Scientist: The target is a bacterial dTDP-4-dehydrorhamnose 3,5-epimerase: MPDLPPSRSLLEATLSQAVRDKATVSSQGVPLRRLTHGVTLRRLPTHADDRGTVTELFDPRWGFHPDPLVHAYTFTIRPGVAKGWNLHQRHEDRYALLQGEMELVLFDPRPGSPTEGEVCRIVLSEHDRCIVNVPVNVWHADRNIGTRDVVVVNFPTIQYDHAAPDKFRLPLDTSLIPHRFPEGTRGW

The starting minibinder has 68 residues: LDLEDRDDLDVRPYRDRDARGRRATVVEIRLDDPDGDNDLYVFVFFEEPDYISVVMYDLPADTDFELQ

Structure prediction before any mutation:
């Protein structure tokens, strides 16, 4: 009598082509993906009080960044818009998100950097507020990925000089940066 | 604190001290949005002898803010 071949359960059959998902965060909830060299991402302490919430935005005692607070300003980004590509040579940006959902995209063109030629994507959200720095000579773009205006406070490491702005630009669709924004993304 | 030009913002900077006498610059920013849940942002820049730190309150628009 011919033996029937062993049948594979539906569970076993579906698993035979499955890929085990990889952890994207540590056991402490910190992202495991590689950040652009010189970037620090720090969760901001947020506390409820009897009238609302309080978020600590900047404290030099944290050791987040060696430069003190010297300037602060806000900017906004409408839904479906990306602000960039921007590069600074003499200052760092330090972003804290106040409202909305933003994808910060970094491209590292720095010769000899451990992350040279890499794209890094960081999601900032008002539901998990963080501060992040953008090092000098790193291309960055800020994309509103939500349905409300993004509002960001920036603590740049030097005061803005209106007569000689420290800002270089590339088009969002530049072939020089290996990143593509979703179809229909508008420039800022 | 620099803001982009927006007609829906009401910006009120002033000096204050907290209950322990610590000096601060306070910036109240009210959004003129009838649908907003938290329409008052208050930035408090604490002016310590050797550094500045910043906290932000996220409060209902009708709040009469007092630095504690």
């Amino acid at each position: 009598m011919p033996d029937l071949p062993p049948s594979r359960s539906l569970l076993e059959a579906t698993l035979s082509q499955a890929v085990r998902d990889k952890a994207t965060v540590s056991s402490q909830g910190v992202p495991l993906r590689r950040l652009t060299h010189g970037v620090t991402l720090r969760r901001l302490p947020t506390h409820a009080d009897d009238r609302g919430t309080v978020t600590e935005l900047f404290d030099p005692r944290w050791g987040f960044h060696p430069d003190p607070l010297v300037h602060a300003y806000t900017f906004t980004i409408r839904p479906g818009v990306a602000k960039g590509w921007n590069l600074h040579q003499r200052h760092e940006d330090r972003y804290a998100l106040l409202q909305g959902e933003m994808e910060l995209v970094l491209f590292d063109p720095r010769p000899g950097s451990p992350t040279e030629g890499e794209v890094c994507r960081i999601v900032l959200s008002e539901h998990d507020r963080c501060i992040v720095n953008v090092p000098v000579n790193v291309w960055h773009a800020d994309r509103n990925i939500g349905t409300r205006d993004v509002v960001v406070v920036n603590f740049p490491t030097i005061q803005y000089d209106h007569a000689a702005p420290d800002k270089f630009r590339l088009p969002l669709d530049t072939s020089l940066i290996p990143h593509r924004f979703p179809e229909g993304t508008r420039g800022w | 604190l620099d803001l982009e030009d927006r007609d829906d913002l009401d910006v009120r900077p002033y000096r204050d001290r907290d209950a322990r006498g610590r000096r601060a610059t306070v910036v109240e920013i009210r959004l003129d949005d009838p649908d907003g849940d938290n329409d008052l942002y208050v930035f408090v820049f604490f002016e310590e002898p050797d550094y500045i730190s910043v906290v932000m309150y996220d409060l209902p628009a009708d709040t009469d803010f007092e630095l504690q």

Where does it sit?

Colleague: Its first strand pairs with the target's backbone at Ala72 and Thr74, and its fifth pairs along target Thr53 to Phe58. Binder side chains cover a hydrophobic patch that includes the target's Leu57, Leu69, Leu98 and Phe155. All structures and binding effects here are model predictions, not experimental findings.

Scientist: Tell me plainly whether the binder replacements D2R and Y51G help or harm binding.

Colleague: They are predicted to help greatly, making this the best design so far. Asp2 hydrogen-bonds to target His71, whereas the longer Arg2 lies against His71 and Gln159 and reaches Tyr160's backbone. Gly51 gives up nearly all the tyrosine's contact with target Pro60 and Arg61. Neither replacement can be credited alone.

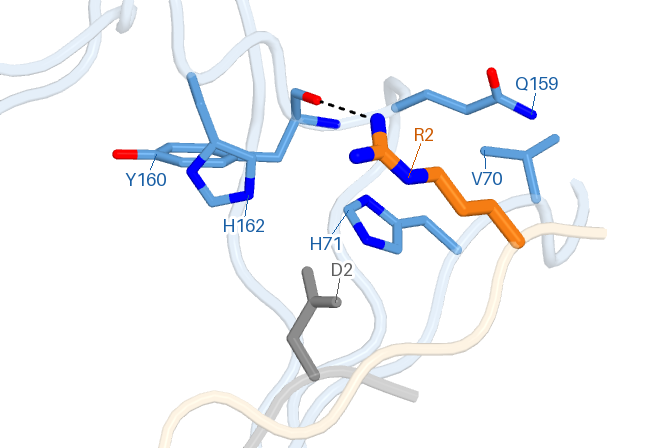
D2R near target His71, Gln159 and Tyr160, with the old side chain gray and overlaid on the new pose, the new one orange and target residues blue. Here and below, any dashes link polar atoms that lie close in one sampled model; the discussion ignores those that don't recur across predictions.

Scientist: Would adding V55L, M56A and F65P raise or lower binding?

Colleague: Lower it sharply, the predictions say. Unlike methionine, Ala56 cannot reach target Leu98 and Arg129. Leu55 keeps valine's contacts, and Pro65 loses a faint one with target Arg51. Lost packing at 56 is a plausible cause, though not an isolated one.

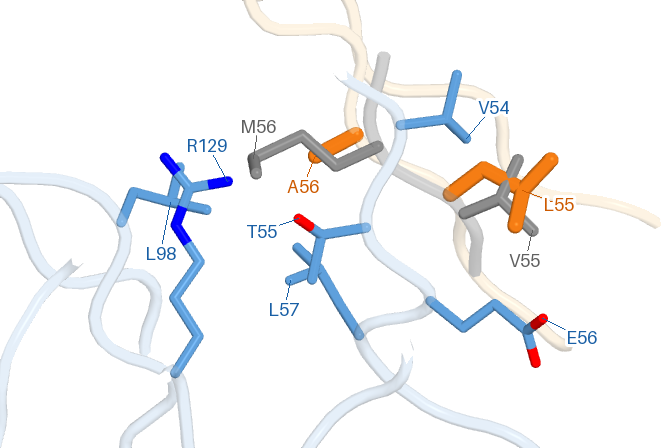
M56A and V55L with target Val54, Glu56, Leu57, Leu98 and Arg129.

Scientist: True or false: G51W, V54M and E66Q would favor binding over the best design so far.

Colleague: False; predicted binding falls steeply. Trp51 covers target Pro60 and Arg61, but Met54 loses valine's packing against target Phe58, and Gln66 drops the backbone hydrogen bond to target Arg51. A compact, branched valine may fit this strand better.

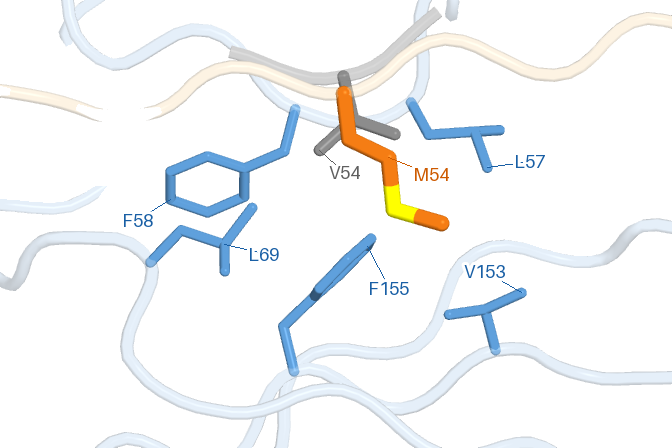
V54M with target Leu57, Phe58 and Phe155.

Scientist: What verdict would you give R2V with Y41L?

Colleague: Neutral; predicted binding is flat. Val2 keeps the backbone pairing with target Ala72 but loses arginine's other contacts, while binder Glu4 gains pairing with target Thr74, perhaps compensating. Either residue at 41 only grazes target Leu98.

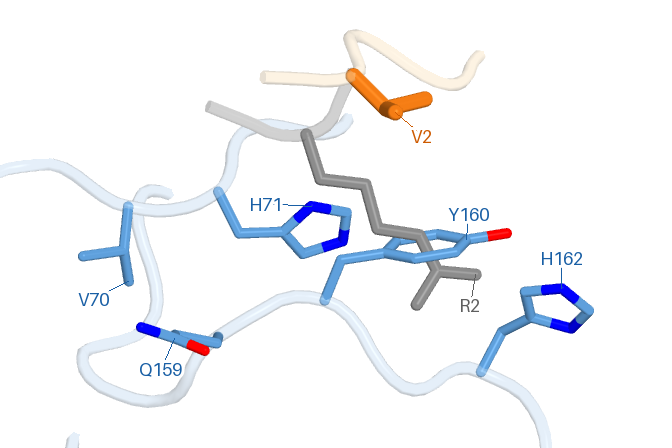
R2V with target Val70, His71 and Gln159.

Scientist: Does D39R make a worse binder?

Colleague: No, it is predicted to bind about the same. Asp39 has no lasting target contact, and arginine merely brushes target Arg51 and Gly52.

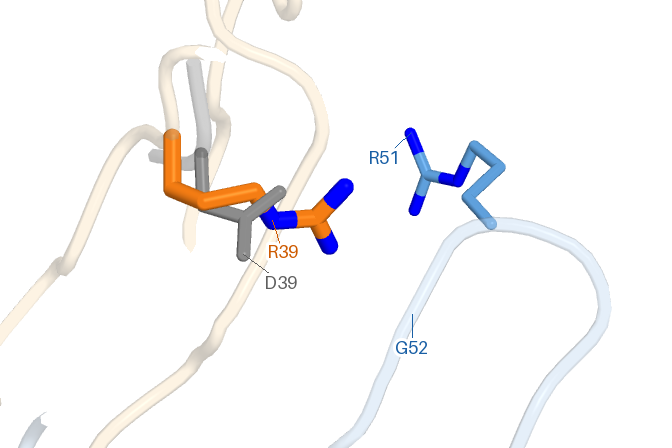
D39R with target Arg51 and Gly52.

Scientist: Do L31F and M56L help or harm?

Colleague: Neither, really, in the predictions. Phe31 loses most of leucine's contact with target Gln99 and Val151. Leu56 lets go of target Arg129 but still covers Leu57 and Leu98, which may be why it is tolerated.

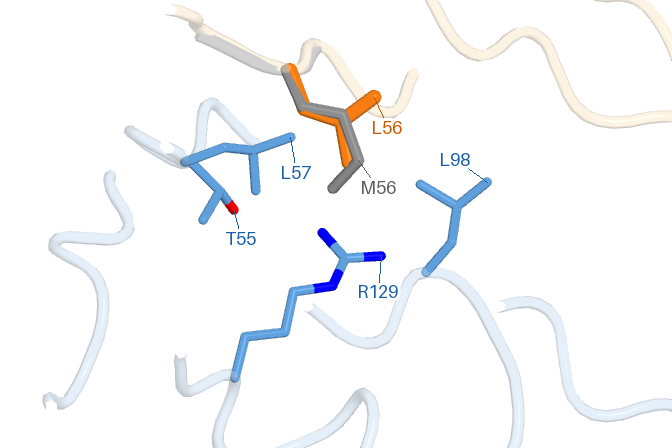
M56L with target Leu57, Leu98 and Arg129.

Scientist: Would D33K raise or lower binding?

Colleague: Neither; binding is expected to stay level. This loop position trades a glancing contact with target Arg148 for an equally slight one with Gln99.

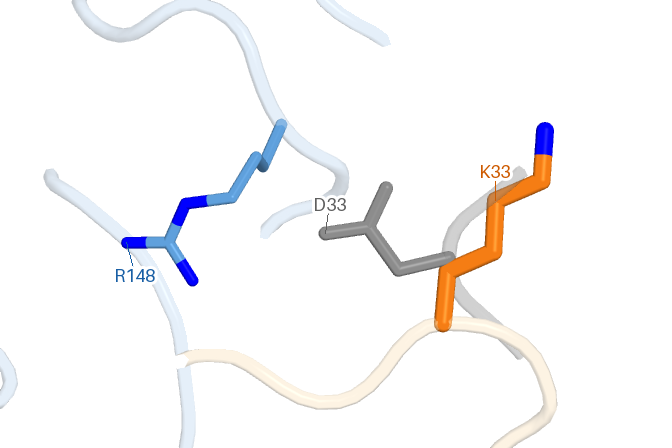
D33K with target Arg148.

Scientist: True or false: F43L would favor binding.

Colleague: True, as modelled, and it joins the best design so far. Phe43 rests against target Leu57, Leu98 and Val153, while leucine keeps only Val153. Elsewhere, binder Glu4 pairs with target Thr74, and binder Tyr41 and Asp50 meet target Gln99 and Arg61, respectively. The smaller side chain may let the surrounding interface settle.

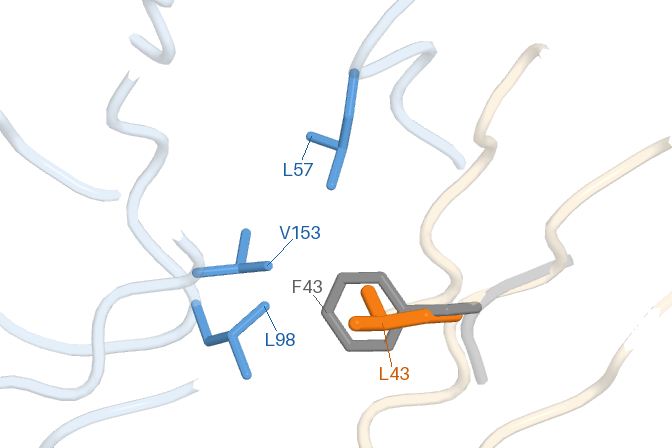
F43L with target Leu57, Leu98 and Val153.

Scientist: What is your verdict on E4R with D5S?

Colleague: Neutral; computed binding holds steady. Arg4 loses glutamate's contacts with target His71 and Tyr73 but keeps the backbone pairing and a hydrogen bond to His162. Ser5 bonds to target Thr74, as aspartate does. The pairing may matter more than charge here.

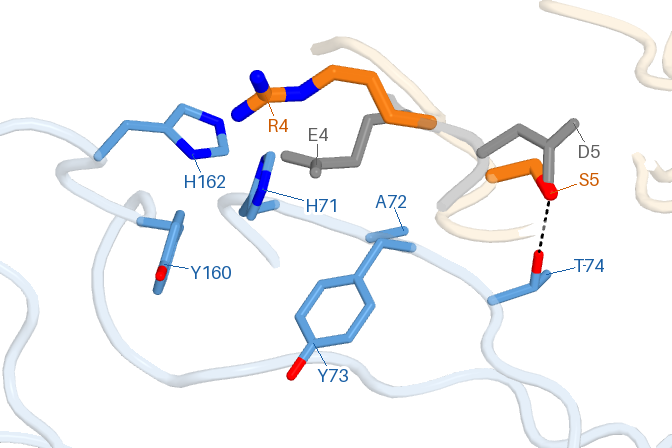
E4R and D5S with target His71, Ala72, Thr74 and His162.

Scientist: Is the variant with Y41V and M56K worse than the best design so far?

Colleague: No, predicted binding is similar. Val41 loses tyrosine's contacts with target Leu98 and Gln99. Lys56 brings a positive charge near target Arg129, but its long carbon chain covers Leu57 and Leu98, apparently standing in for methionine.

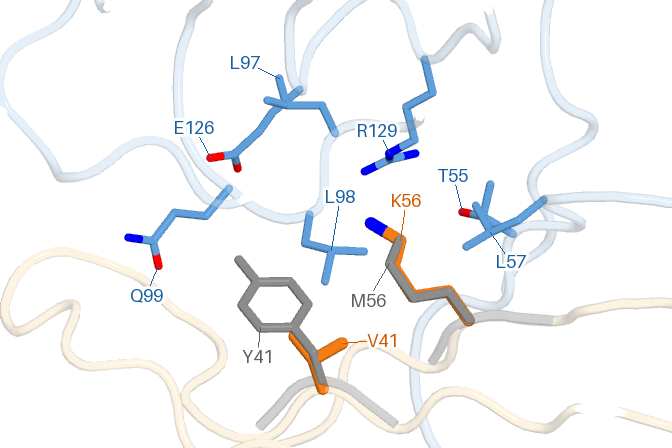
M56K and Y41V with target Leu57, Leu98, Gln99 and Arg129.

Scientist: Plainly, do D50E, I52L and D58Q help or harm?

Colleague: Neither, by prediction. Glu50 touches target Pro60 as well as Arg61, and Leu52 stays on target Leu69. Gln58 exchanges aspartate's salt bridge to target Arg129 for a hydrogen bond, while removing a negative charge near target Glu126. Those effects may cancel.

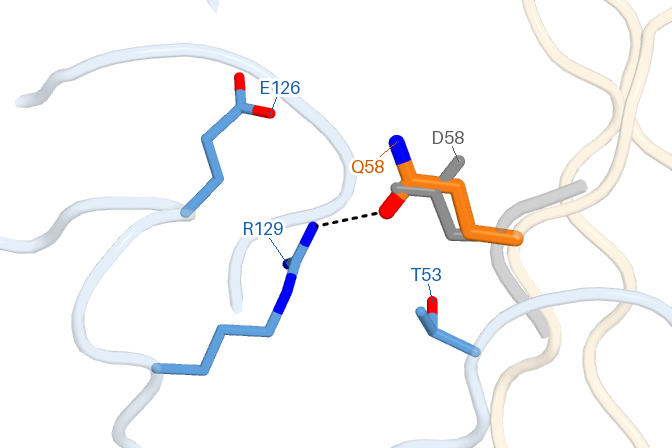
D58Q with target Thr53, Glu126 and Arg129.

Scientist: With binder Leu43 in place, would D39R raise or lower binding?

Colleague: It is expected to leave binding unchanged. Both aspartate and arginine only skim target Gln99.

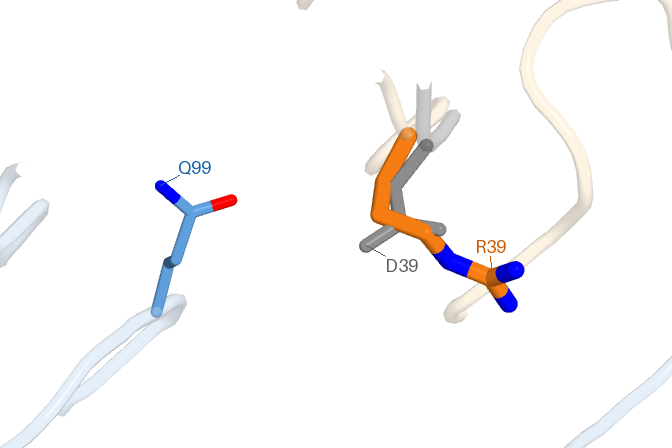
D39R with target Gln99.

Scientist: True or false: L43Y with D58R would favor binding.

Colleague: False; the pair is predicted to weaken it. Tyr43 restores aromatic contact with target Leu57 and Leu98, and Arg58 turns the salt bridge with target Arg129 into a meeting of like charges. Bulk, repulsion or both could be responsible.

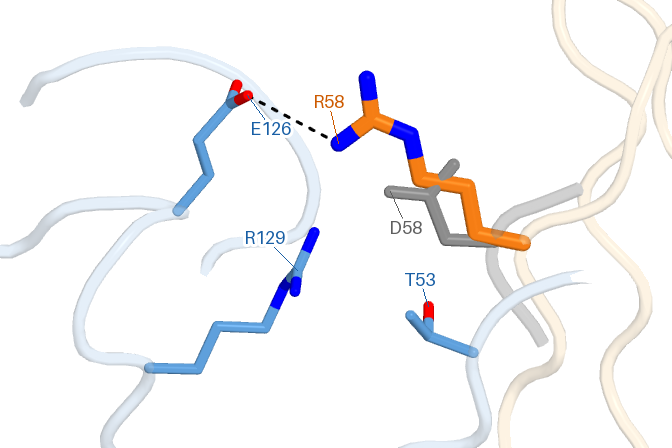
D58R with target Thr53, Glu126 and Arg129.

Scientist: How would you judge R6A, D33N and D39R together?

Colleague: Favorably; predicted binding rises, and all three carry forward. Ala6 sheds arginine's packing against target Tyr73 and Tyr160 but keeps its backbone bonded to Thr74. Unlike the aspartate, Asn33 hydrogen-bonds to target Gln99 and touches target Arg148, which gains salt bridges with binder Asp35 and Asp37. Arg39 remains peripheral. The newly engaged loop may explain the gain.

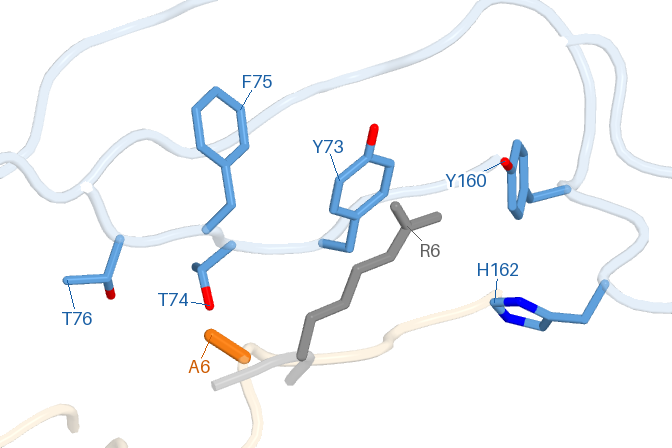
R6A with target Tyr73, Thr74 and Tyr160.

Scientist: Is the binder worse after L9Y and D58S?

Colleague: No, it is modelled as about equal. Tyr9 hydrogen-bonds to target Thr74 and Thr76 and leans on Val151, all of which leucine hardly reaches. Ser58 gives up the salt bridge to target Arg129, though it also removes the like charge near Glu126. These contacts alone don't explain the flat result.

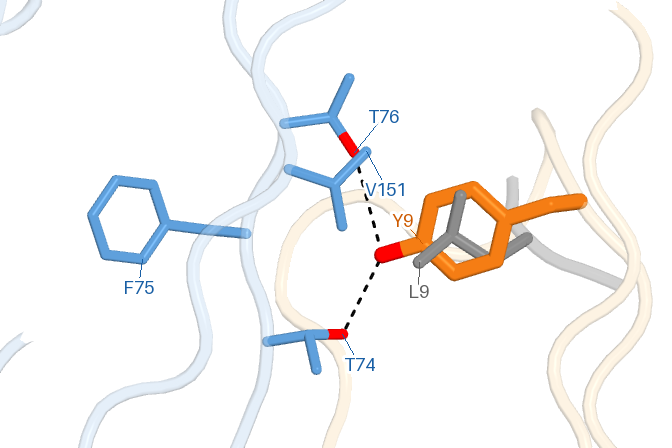
L9Y with target Thr74, Thr76 and Val151.

Scientist: On the best design so far, would R2V and Y41L now raise or lower binding?

Colleague: Neither, the predictions suggest. Val2 loses arginine's bonds to target Val70 and Tyr160 but stays against His71 and Gln159. Leu41 keeps target Leu98 and loses Gln99. The remaining packing seems sufficient.

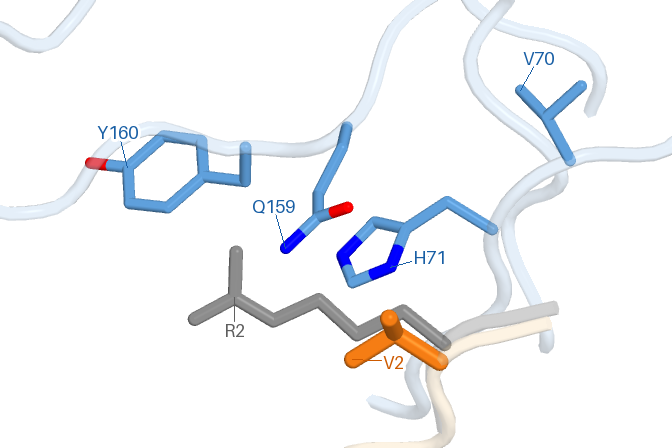
R2V with target Val70, His71, Gln159 and Tyr160.

Scientist: True or false: D5F with D58L would favor binding.

Colleague: True; predicted binding improves, and both are kept. Phe5 lies against target Thr74, which aspartate only grazes. Leu58 retains backbone pairing with target Thr53, losing both the Arg129 salt bridge and the like charge near Glu126. Binder Arg39 now forms a salt bridge with target Glu126, so removing the acid may help, though Phe5 could contribute too.

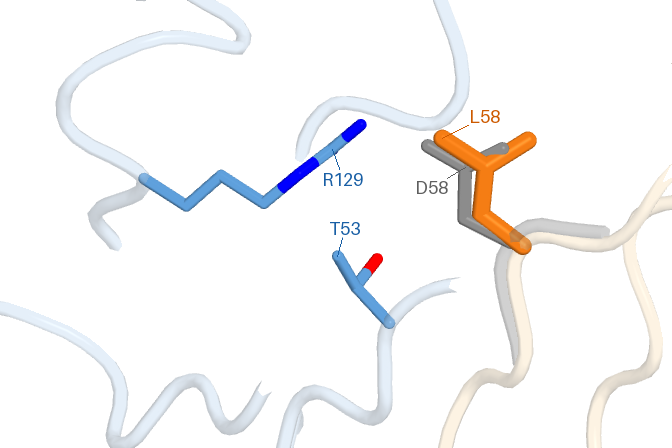
D58L with target Thr53 and Arg129.

Scientist: Which design is best overall?

Colleague: The one carrying D2R, D5F, R6A, D33N, D39R, F43L, Y51G and D58L. It is predicted to bind far better than the start, with a confidently modelled interface: LRLEFADDLDVRPYRDRDARGRRATVVEIRLDNPDGDNRLYVLVFFEEPDGISVVMYLLPADTDFELQ

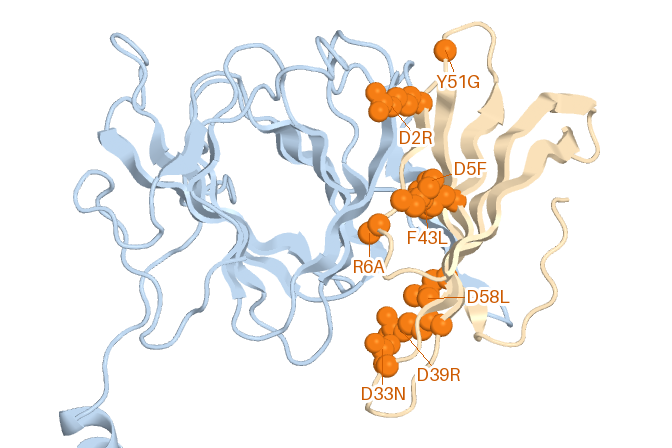
The final complex, with the target pale blue, the binder pale orange and side chains that differ from the start as orange spheres.

Scientist: So what does this target want from a binder?

Colleague: The predictions favor backbone pairing along two edges: binder positions 2 and 4 against target Val70 to Thr74, and binder 54, 56 and 58 against target Thr53 to Phe58. Over the hydrophobic patch, they favor valine at 54, leucine rather than an aromatic ring at 43, and a side chain at 56 long enough to reach target Leu98.

Around that core, the favored binder has arginine at 2, though valine is tolerated, phenylalanine at 5, glycine at 51 and an uncharged residue at 58. Its Asn33 meets target Gln99, its acidic 35 and 37 face target Arg148, and its Arg39, which changes little alone, pairs with target Glu126.

The predictions argue against alanine at 56, methionine at 54, bulky aromatics at 51 and arginine at 58, although each is judged only alongside other replacements.